Side-chain changes in a nanobody against a Psychrobacter DUF2007 protein

The surface covered by the nanobody in this study combined a short beta strand, nearby loops and parts of the helices of its target, a DUF2007 domain-containing protein from Psychrobacter. All structures and effects on binding were computed, and none was measured in the laboratory.

Target sequence: MTDQVDNWHKLARYDTNIQGELHANLLRNNDITVSLQPLSAMPGMNSGIVLWVQDTDLVHAKRILDSIDKDAASLPETDDDNGGTL

Starting nanobody: QVQLQESGGGLVQAGGSLRLSCTTSGFTSSIDALSWFRQAPGEEREFVGAIRVKTGGTYYADSVKGRFTISRDNAKNTFYLQMNSLKTEDTAVYYCAATLLYLTNFYLPEMYDYWGQGTQVTVSS

Modelled complex:
């Protein structure tokens, strides 16, 4: 499949359906129309899922996904163990 | 057209340092992630590290953490792999790879659409 079909453009690729669906729901909650394309059409050679958006939404959708990275980088994923009272 | 070109490979003694460059050109859209992979003879490509361009976040394989650093020169569309405390096990052809797509999984080579031709790094004891 090409990167663009009619007025749709590839935005993201995920190795799990769950991650793709989570990001698709985030974009839908921001009024972006999305489509998910599983890559399992070929036996065992490709896995994962591609997220498509409409061309007019591409810039907006990229900004939303970028904000997820910035929030993830700014939120501690590493637990700060209860090592002290200070 | 779209090109990635590695440079800076060569022969270096164990414990030494080397800096690789990946020059990007011809991209009409912003690169989302740039990664370094390496491949020793008879082995599959191994993830070395990645940078997500928009956030500057870096990610490294455990075998190189603390020794290798990825950085970017904003003015020249060039990405660097600074390799310190080199070991003979680091001997490989090093590739840079790029994608315009948002990825959550950096370590799979099949997620990258654009590849350089590679540069040889040889670490002698």

Residues were numbered sequentially along each chain, without an antibody numbering scheme. Every mutation was made in the nanobody, and each variant was built on and compared with the running best. At first this was the starting design, which could not be placed reliably on the target.

The first variant changed leucine 108 to isoleucine in CDR3, the third binding loop, where the leucine's contacts were unknown. With this mutation, affinity was expected to stay about the same. Ile108 lay against target Asp15, but this brought no clear advantage, and the starting design was retained.

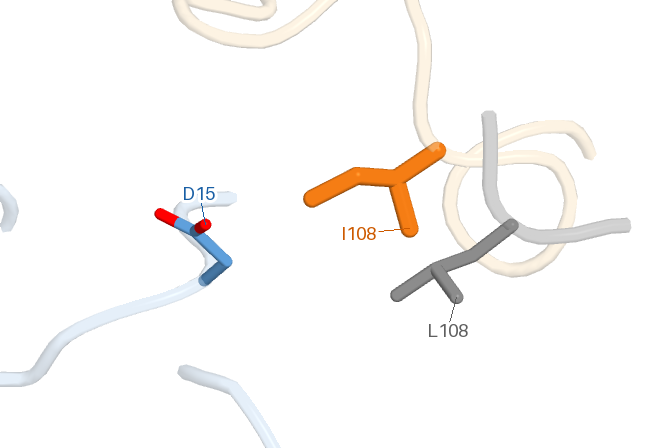
Leucine 108 to isoleucine is shown near target Asp15, with the old side chain gray, the new one orange and the target blue. Each close-up shows one of several predicted models, with close polar atoms joined by dashes; only those that persist from model to model count as bonds in the text.

Leucine 101 to glutamate altered another CDR3 residue with undefined contacts. This variant's predicted binding was weaker than that of the running best. It had no reliable placement either, so contacts could not explain the decline.

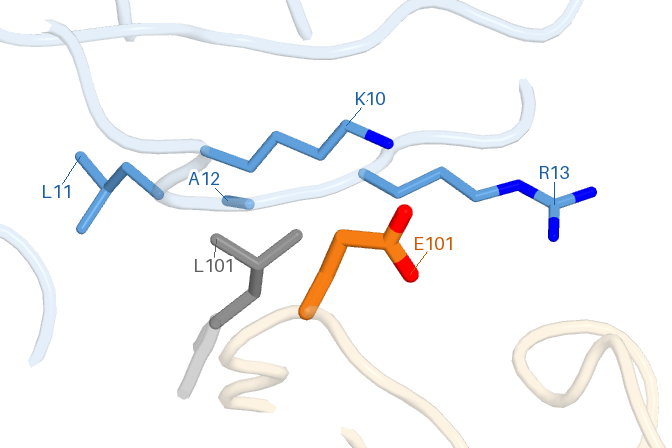
Leucine 101 to glutamate is shown beside target Lys10 to Arg13.

In CDR2, glycine 57 to asparagine added a side chain where no contact had been established. The mutation improved predicted binding and was carried forward. Asn57 formed a hydrogen bond to Asp69 on a target helix. An amide side chain can donate such a bond to a carboxylate, which may have helped to anchor the loop.

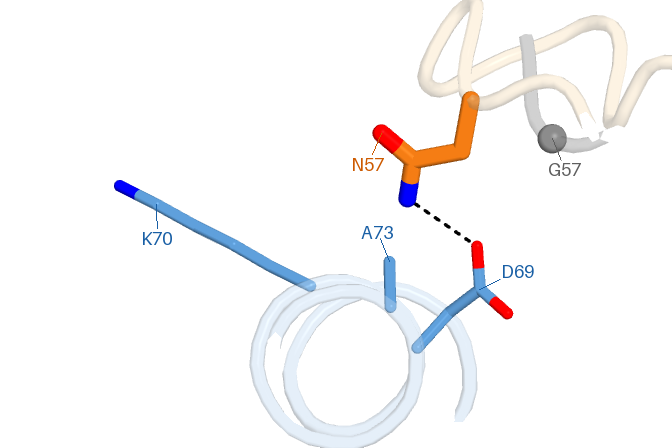
Glycine 57 to asparagine is shown with target Asp69, Lys70 and Ala73.

Next came tyrosine 102 to leucine in CDR3. Tyr102 made backbone-to-backbone hydrogen bonds with Leu11 and Arg13 of the target strand and rested against target Ala12, His23 and Leu65. With leucine there, affinity was expected to fall sharply. No dependable complex emerged, suggesting that the backbone pairing needed support from the larger aromatic side chain.

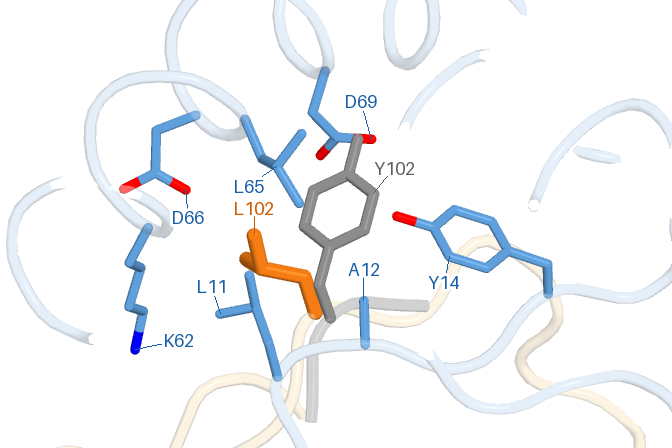
Tyrosine 102 to leucine is shown with target Leu11, Ala12 and Leu65.

Tyrosine 102 to isoleucine replaced the same residue, together with asparagine 105 to arginine. Asn105 had lain against target Asp15 and hydrogen-bonded to it. Modelled binding was far weaker than that of the running best, and the variant had no clear placement. Although arginine might seem suited to an aspartate, its effect could not be separated from the loss of the tyrosine.

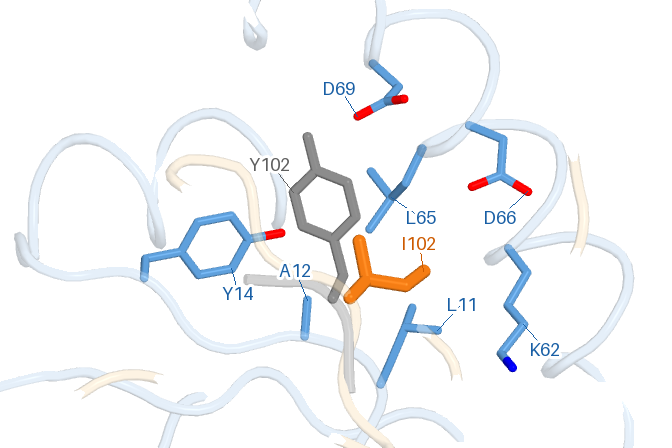
Tyrosine 102 to isoleucine is shown with target Leu11, Ala12 and Leu65.

Methionine 111 to phenylalanine changed a CDR3 residue that touched target Arg13 and Asp15. It strengthened predicted binding and joined the running best. Phe111 kept both contacts and reached target Tyr14, while the nanobody shifted and its Leu108 left Asp15. A flat, rigid ring probably covered the end of the strand better than the flexible methionine had.

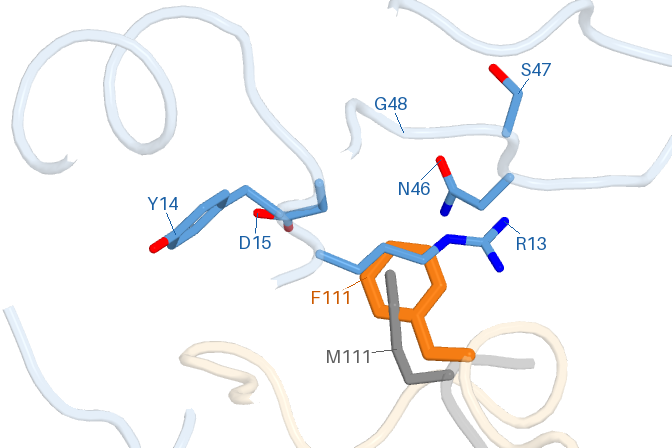
Methionine 111 to phenylalanine is shown with target Arg13, Tyr14 and Asp15.

Leucine 101 to glutamate was then tried in this background, where the leucine lay across target Lys10, Leu11 and Ala12. With glutamate, affinity was expected to drop steeply. The nanobody could no longer be positioned with confidence. Despite the nearby lysine, a carboxylate was apparently a poor substitute for nonpolar packing.

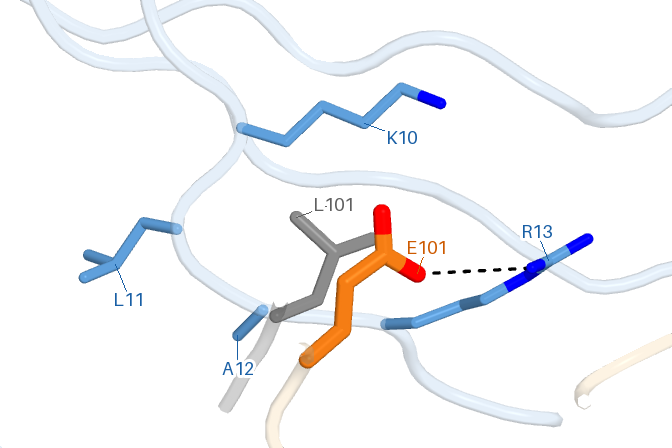
Leucine 101 to glutamate is shown against target Lys10 to Arg13.

Threonine 104 to lysine replaced a CDR3 residue that touched target Tyr14 and hydrogen-bonded to target Gln19. This variant's computed binding was much weaker than that of the running best, with no trustworthy complex. A long, charged side chain may have fitted badly where a small hydroxyl-bearing one had sat between strand and helix.

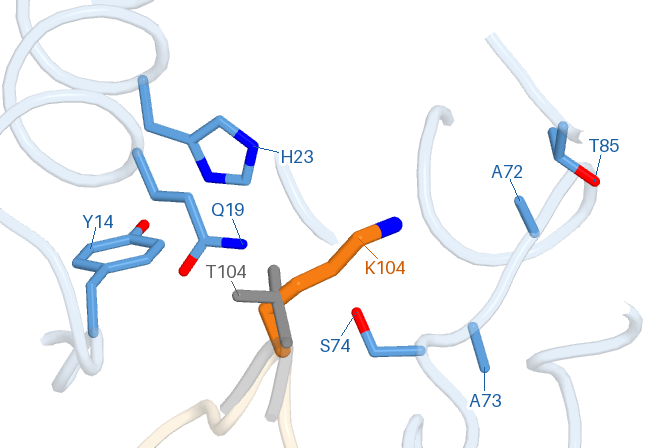
Threonine 104 to lysine is shown with target Tyr14, Gln19 and His23.

Leucine 101 to valine shortened the side chain lying over target Lys10 to Ala12. The mutation greatly weakened predicted binding and left the placement uncertain. Nonpolar character alone thus seemed insufficient, perhaps because valine, which branches closer to the backbone, lacked the reach and shape of leucine.

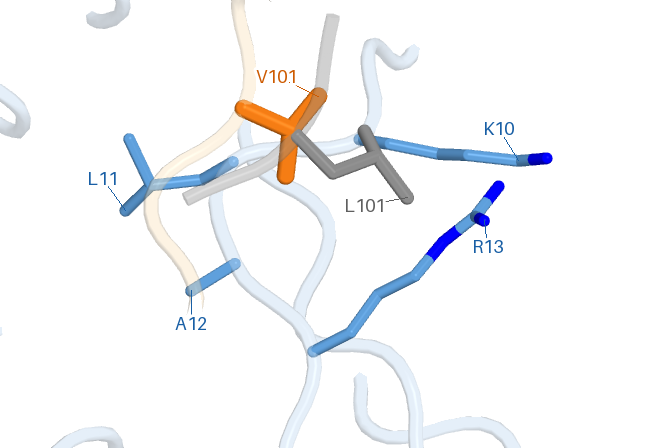
Leucine 101 to valine is shown beside target Lys10 to Arg13.

Aspartate 32 to histidine, in CDR1, was paired with leucine 108 to isoleucine. Asp32 sat near the like charge of target Asp66, and Leu108 touched target Asn46. With both mutations, affinity was expected to rise, and this variant became the running best. His32 only grazed Asp66, and Ile108 met target Asp15. As the nanobody moved, its Tyr102 gained contact with target Tyr14 and a hydrogen bond to target Asp69, and its Phe111 reached target Gly48, while its Thr55 and Tyr59 lost their hydrogen bonds to Asp69. Reduced repulsion or better packing could have helped, but neither mutation was isolated in this background.

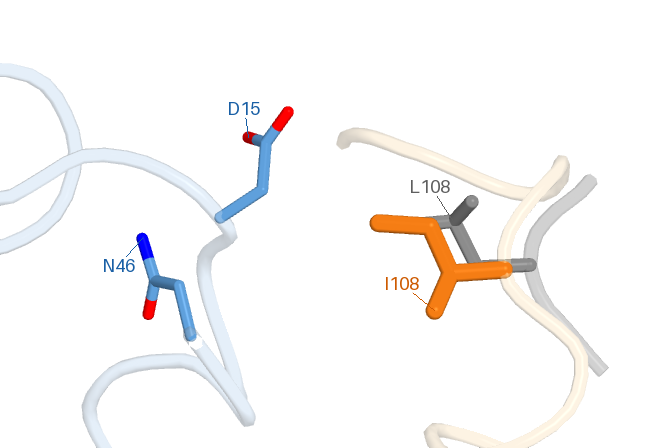
Leucine 108 to isoleucine is shown with target Asp15 and Asn46.

Isoleucine 51 to leucine and tyrosine 59 to glutamine were made together in CDR2. Ile51 had no consistent contact with the target, and Tyr59 merely brushed target Asn82. Predicted binding was about level with that of the running best, which was retained. The nanobody shifted, but neither new residue engaged the target steadily, so there was probably little to gain or lose.

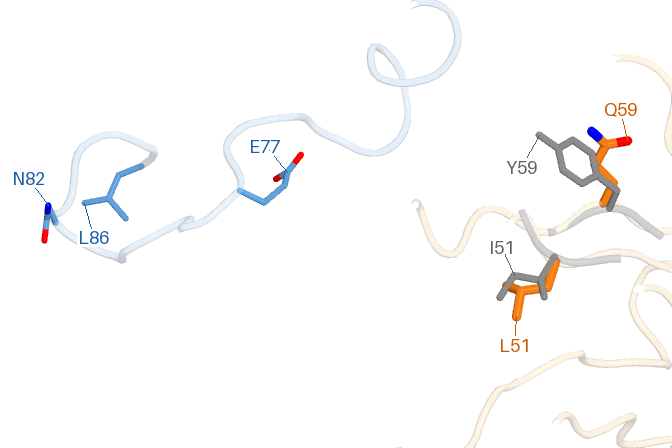
Tyrosine 59 to glutamine and isoleucine 51 to leucine are shown with target Glu77, Asn82 and Leu86.

Histidine 32 to aspartate, a reversion, was combined with lysine 54 to glycine in CDR2. His32 had scarcely reached target Asp66, whereas Lys54 lay against it in a salt bridge. The pair improved predicted binding and was carried forward. Asp32 again faced a like charge and Gly54 only skimmed Asp66, but in the shifted complex the nanobody's Thr55 settled against target Asp66 and Asp69 and hydrogen-bonded to the latter. Its Tyr102 lost contact with target Tyr14 and His23 and its bond to Asp69. Charge did not explain the gain. Glycine may have let the loop fit the helix more closely, although it was not tested alone.

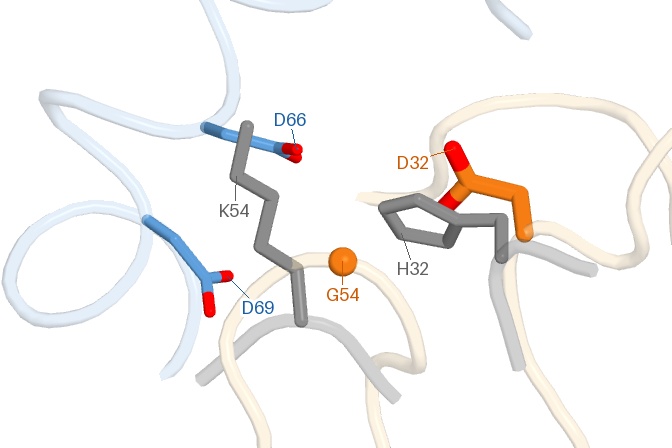
Lysine 54 to glycine and histidine 32 to aspartate are shown with target Asp66 and Asp69.

Tyrosine 59 to tryptophan was coupled with leucine 101 to tryptophan. Tyr59 by now hydrogen-bonded to target Asp69, and Leu101 still covered target Lys10 to Ala12. With these mutations, affinity was expected to decrease greatly. Trp59 rested on target Asp69 and Ala73 without the hydrogen bond, and Trp101 missed Leu11. The displaced nanobody gained a salt bridge from Asp32 to target Lys62, a hydrogen bond from Tyr102 to target Asp69 and contact between Tyr107 and target Pro76. These apparently could not offset a poorer fit of one or both bulky rings.

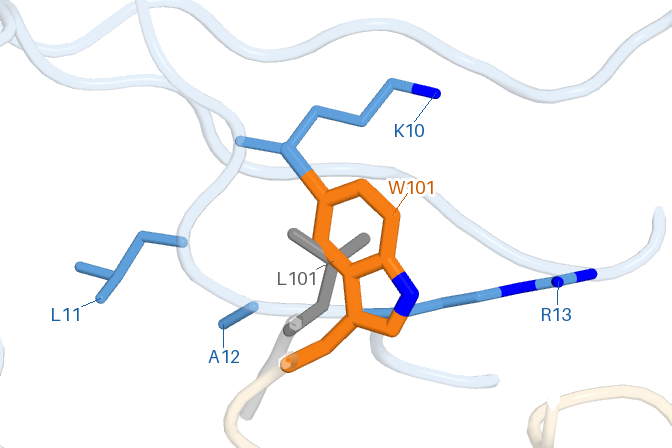
Leucine 101 to tryptophan is shown beside target Lys10 to Arg13.

Tyrosine 102 to leucine was then repeated. Besides pairing with the target strand, the tyrosine now touched target Ala12 and Leu65 and hydrogen-bonded to the Leu65 backbone. Computed binding was far weaker than that of the running best. In a shifted complex, Leu102 preserved the pairing and both packing contacts but not the bond to Leu65. This suggested that the ring and its hydroxyl helped to tie the strand and helix contacts together.

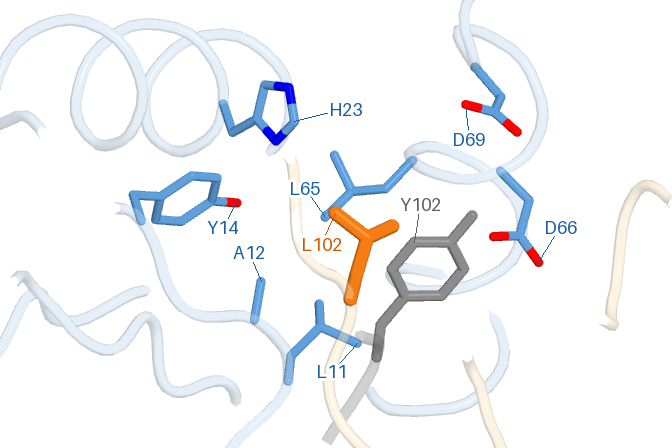
Tyrosine 102 to leucine is shown among target Leu11, Ala12, His23 and Leu65.

Tyrosine 59 to methionine and leucine 103 to proline replaced a hydrogen-bond partner of target Asp69 and a CDR3 residue resting on target Arg13. Together they severely weakened predicted binding, leaving no reliable placement. Methionine lacks the hydroxyl, and proline could have distorted the backbone next to the strand pairing, so either might have been responsible.

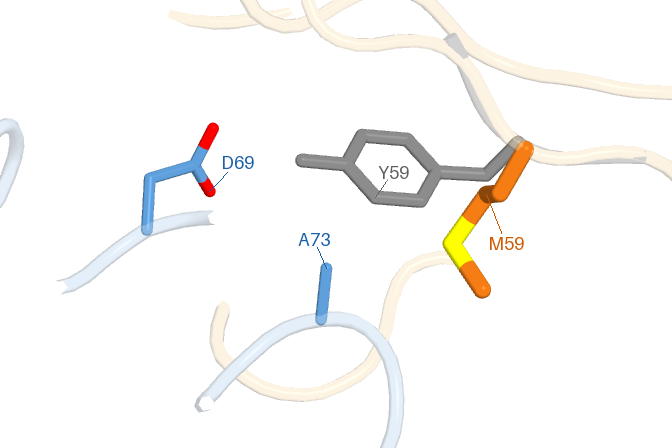
Tyrosine 59 to methionine is shown near target Asp69 and Ala73, with the variant overlaid on the earlier design's pose.

Leucine 101 to asparagine and leucine 103 to tyrosine changed the two leucines that together covered target Lys10 to Arg13. This variant's predicted binding was much weaker than that of the running best, and its position was unresolved. Polarity at 101, bulk at 103 or both may have spoiled the packing along the strand.

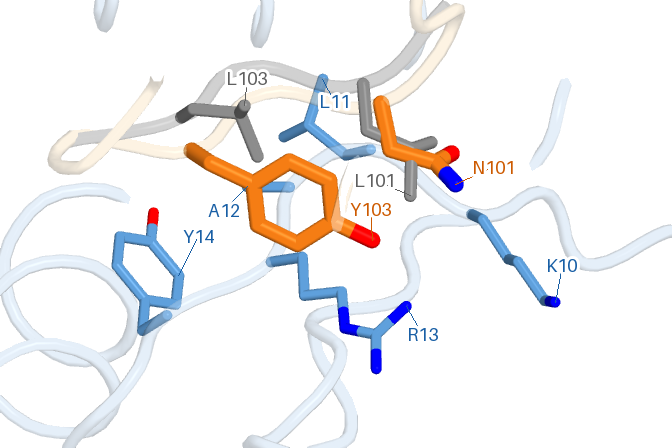
Leucine 101 to asparagine and leucine 103 to tyrosine are shown by target Lys10 to Tyr14, overlaid on the earlier design's pose.

The best design overall carried lysine 54 to glycine, glycine 57 to asparagine, leucine 108 to isoleucine and methionine 111 to phenylalanine. It had a confidently modelled interface and was predicted to bind far better than the start.

Final nanobody: QVQLQESGGGLVQAGGSLRLSCTTSGFTSSIDALSWFRQAPGEEREFVGAIRVGTGNTYYADSVKGRFTISRDNAKNTFYLQMNSLKTEDTAVYYCAATLLYLTNFYIPEFYDYWGQGTQVTVSS

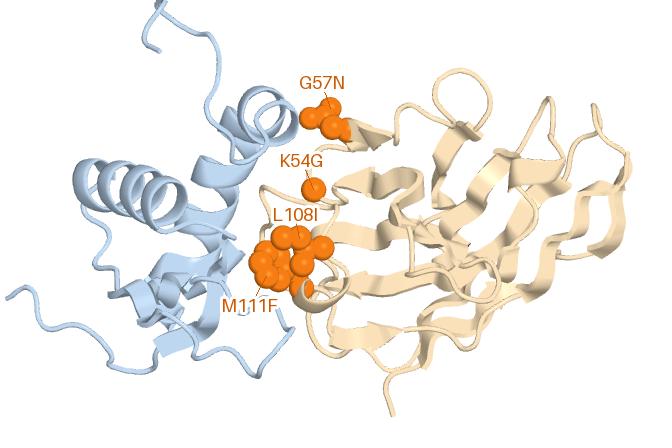
The whole final complex is shown with the target pale blue, the nanobody pale orange and the side chains that differ from the start as orange spheres.

Along the target strand, the predictions favored a CDR3 that paired backbone to backbone through Tyr102, flanked by leucines at 101 and 103. Beyond these, the preferred nanobody placed the small polar Thr104 and Asn105 against target Tyr14 and Asp15, with nonpolar Ile108 and aromatic Phe111 completing the cover. At the acidic helix, the predictions favored a CDR2 that surrounded target Asp69 with hydrogen bonds from Thr55, Asn57 and Tyr59 and a salt bridge from Arg52, while a salt bridge to target Asp66 appeared dispensable. They disfavored glutamate or valine at nanobody position 101, an aliphatic replacement for Tyr102 and lysine at 104. Tryptophan or asparagine at 101, proline or tyrosine at 103, and tryptophan or methionine at 59 were also suspect, although each was tried only alongside another mutation.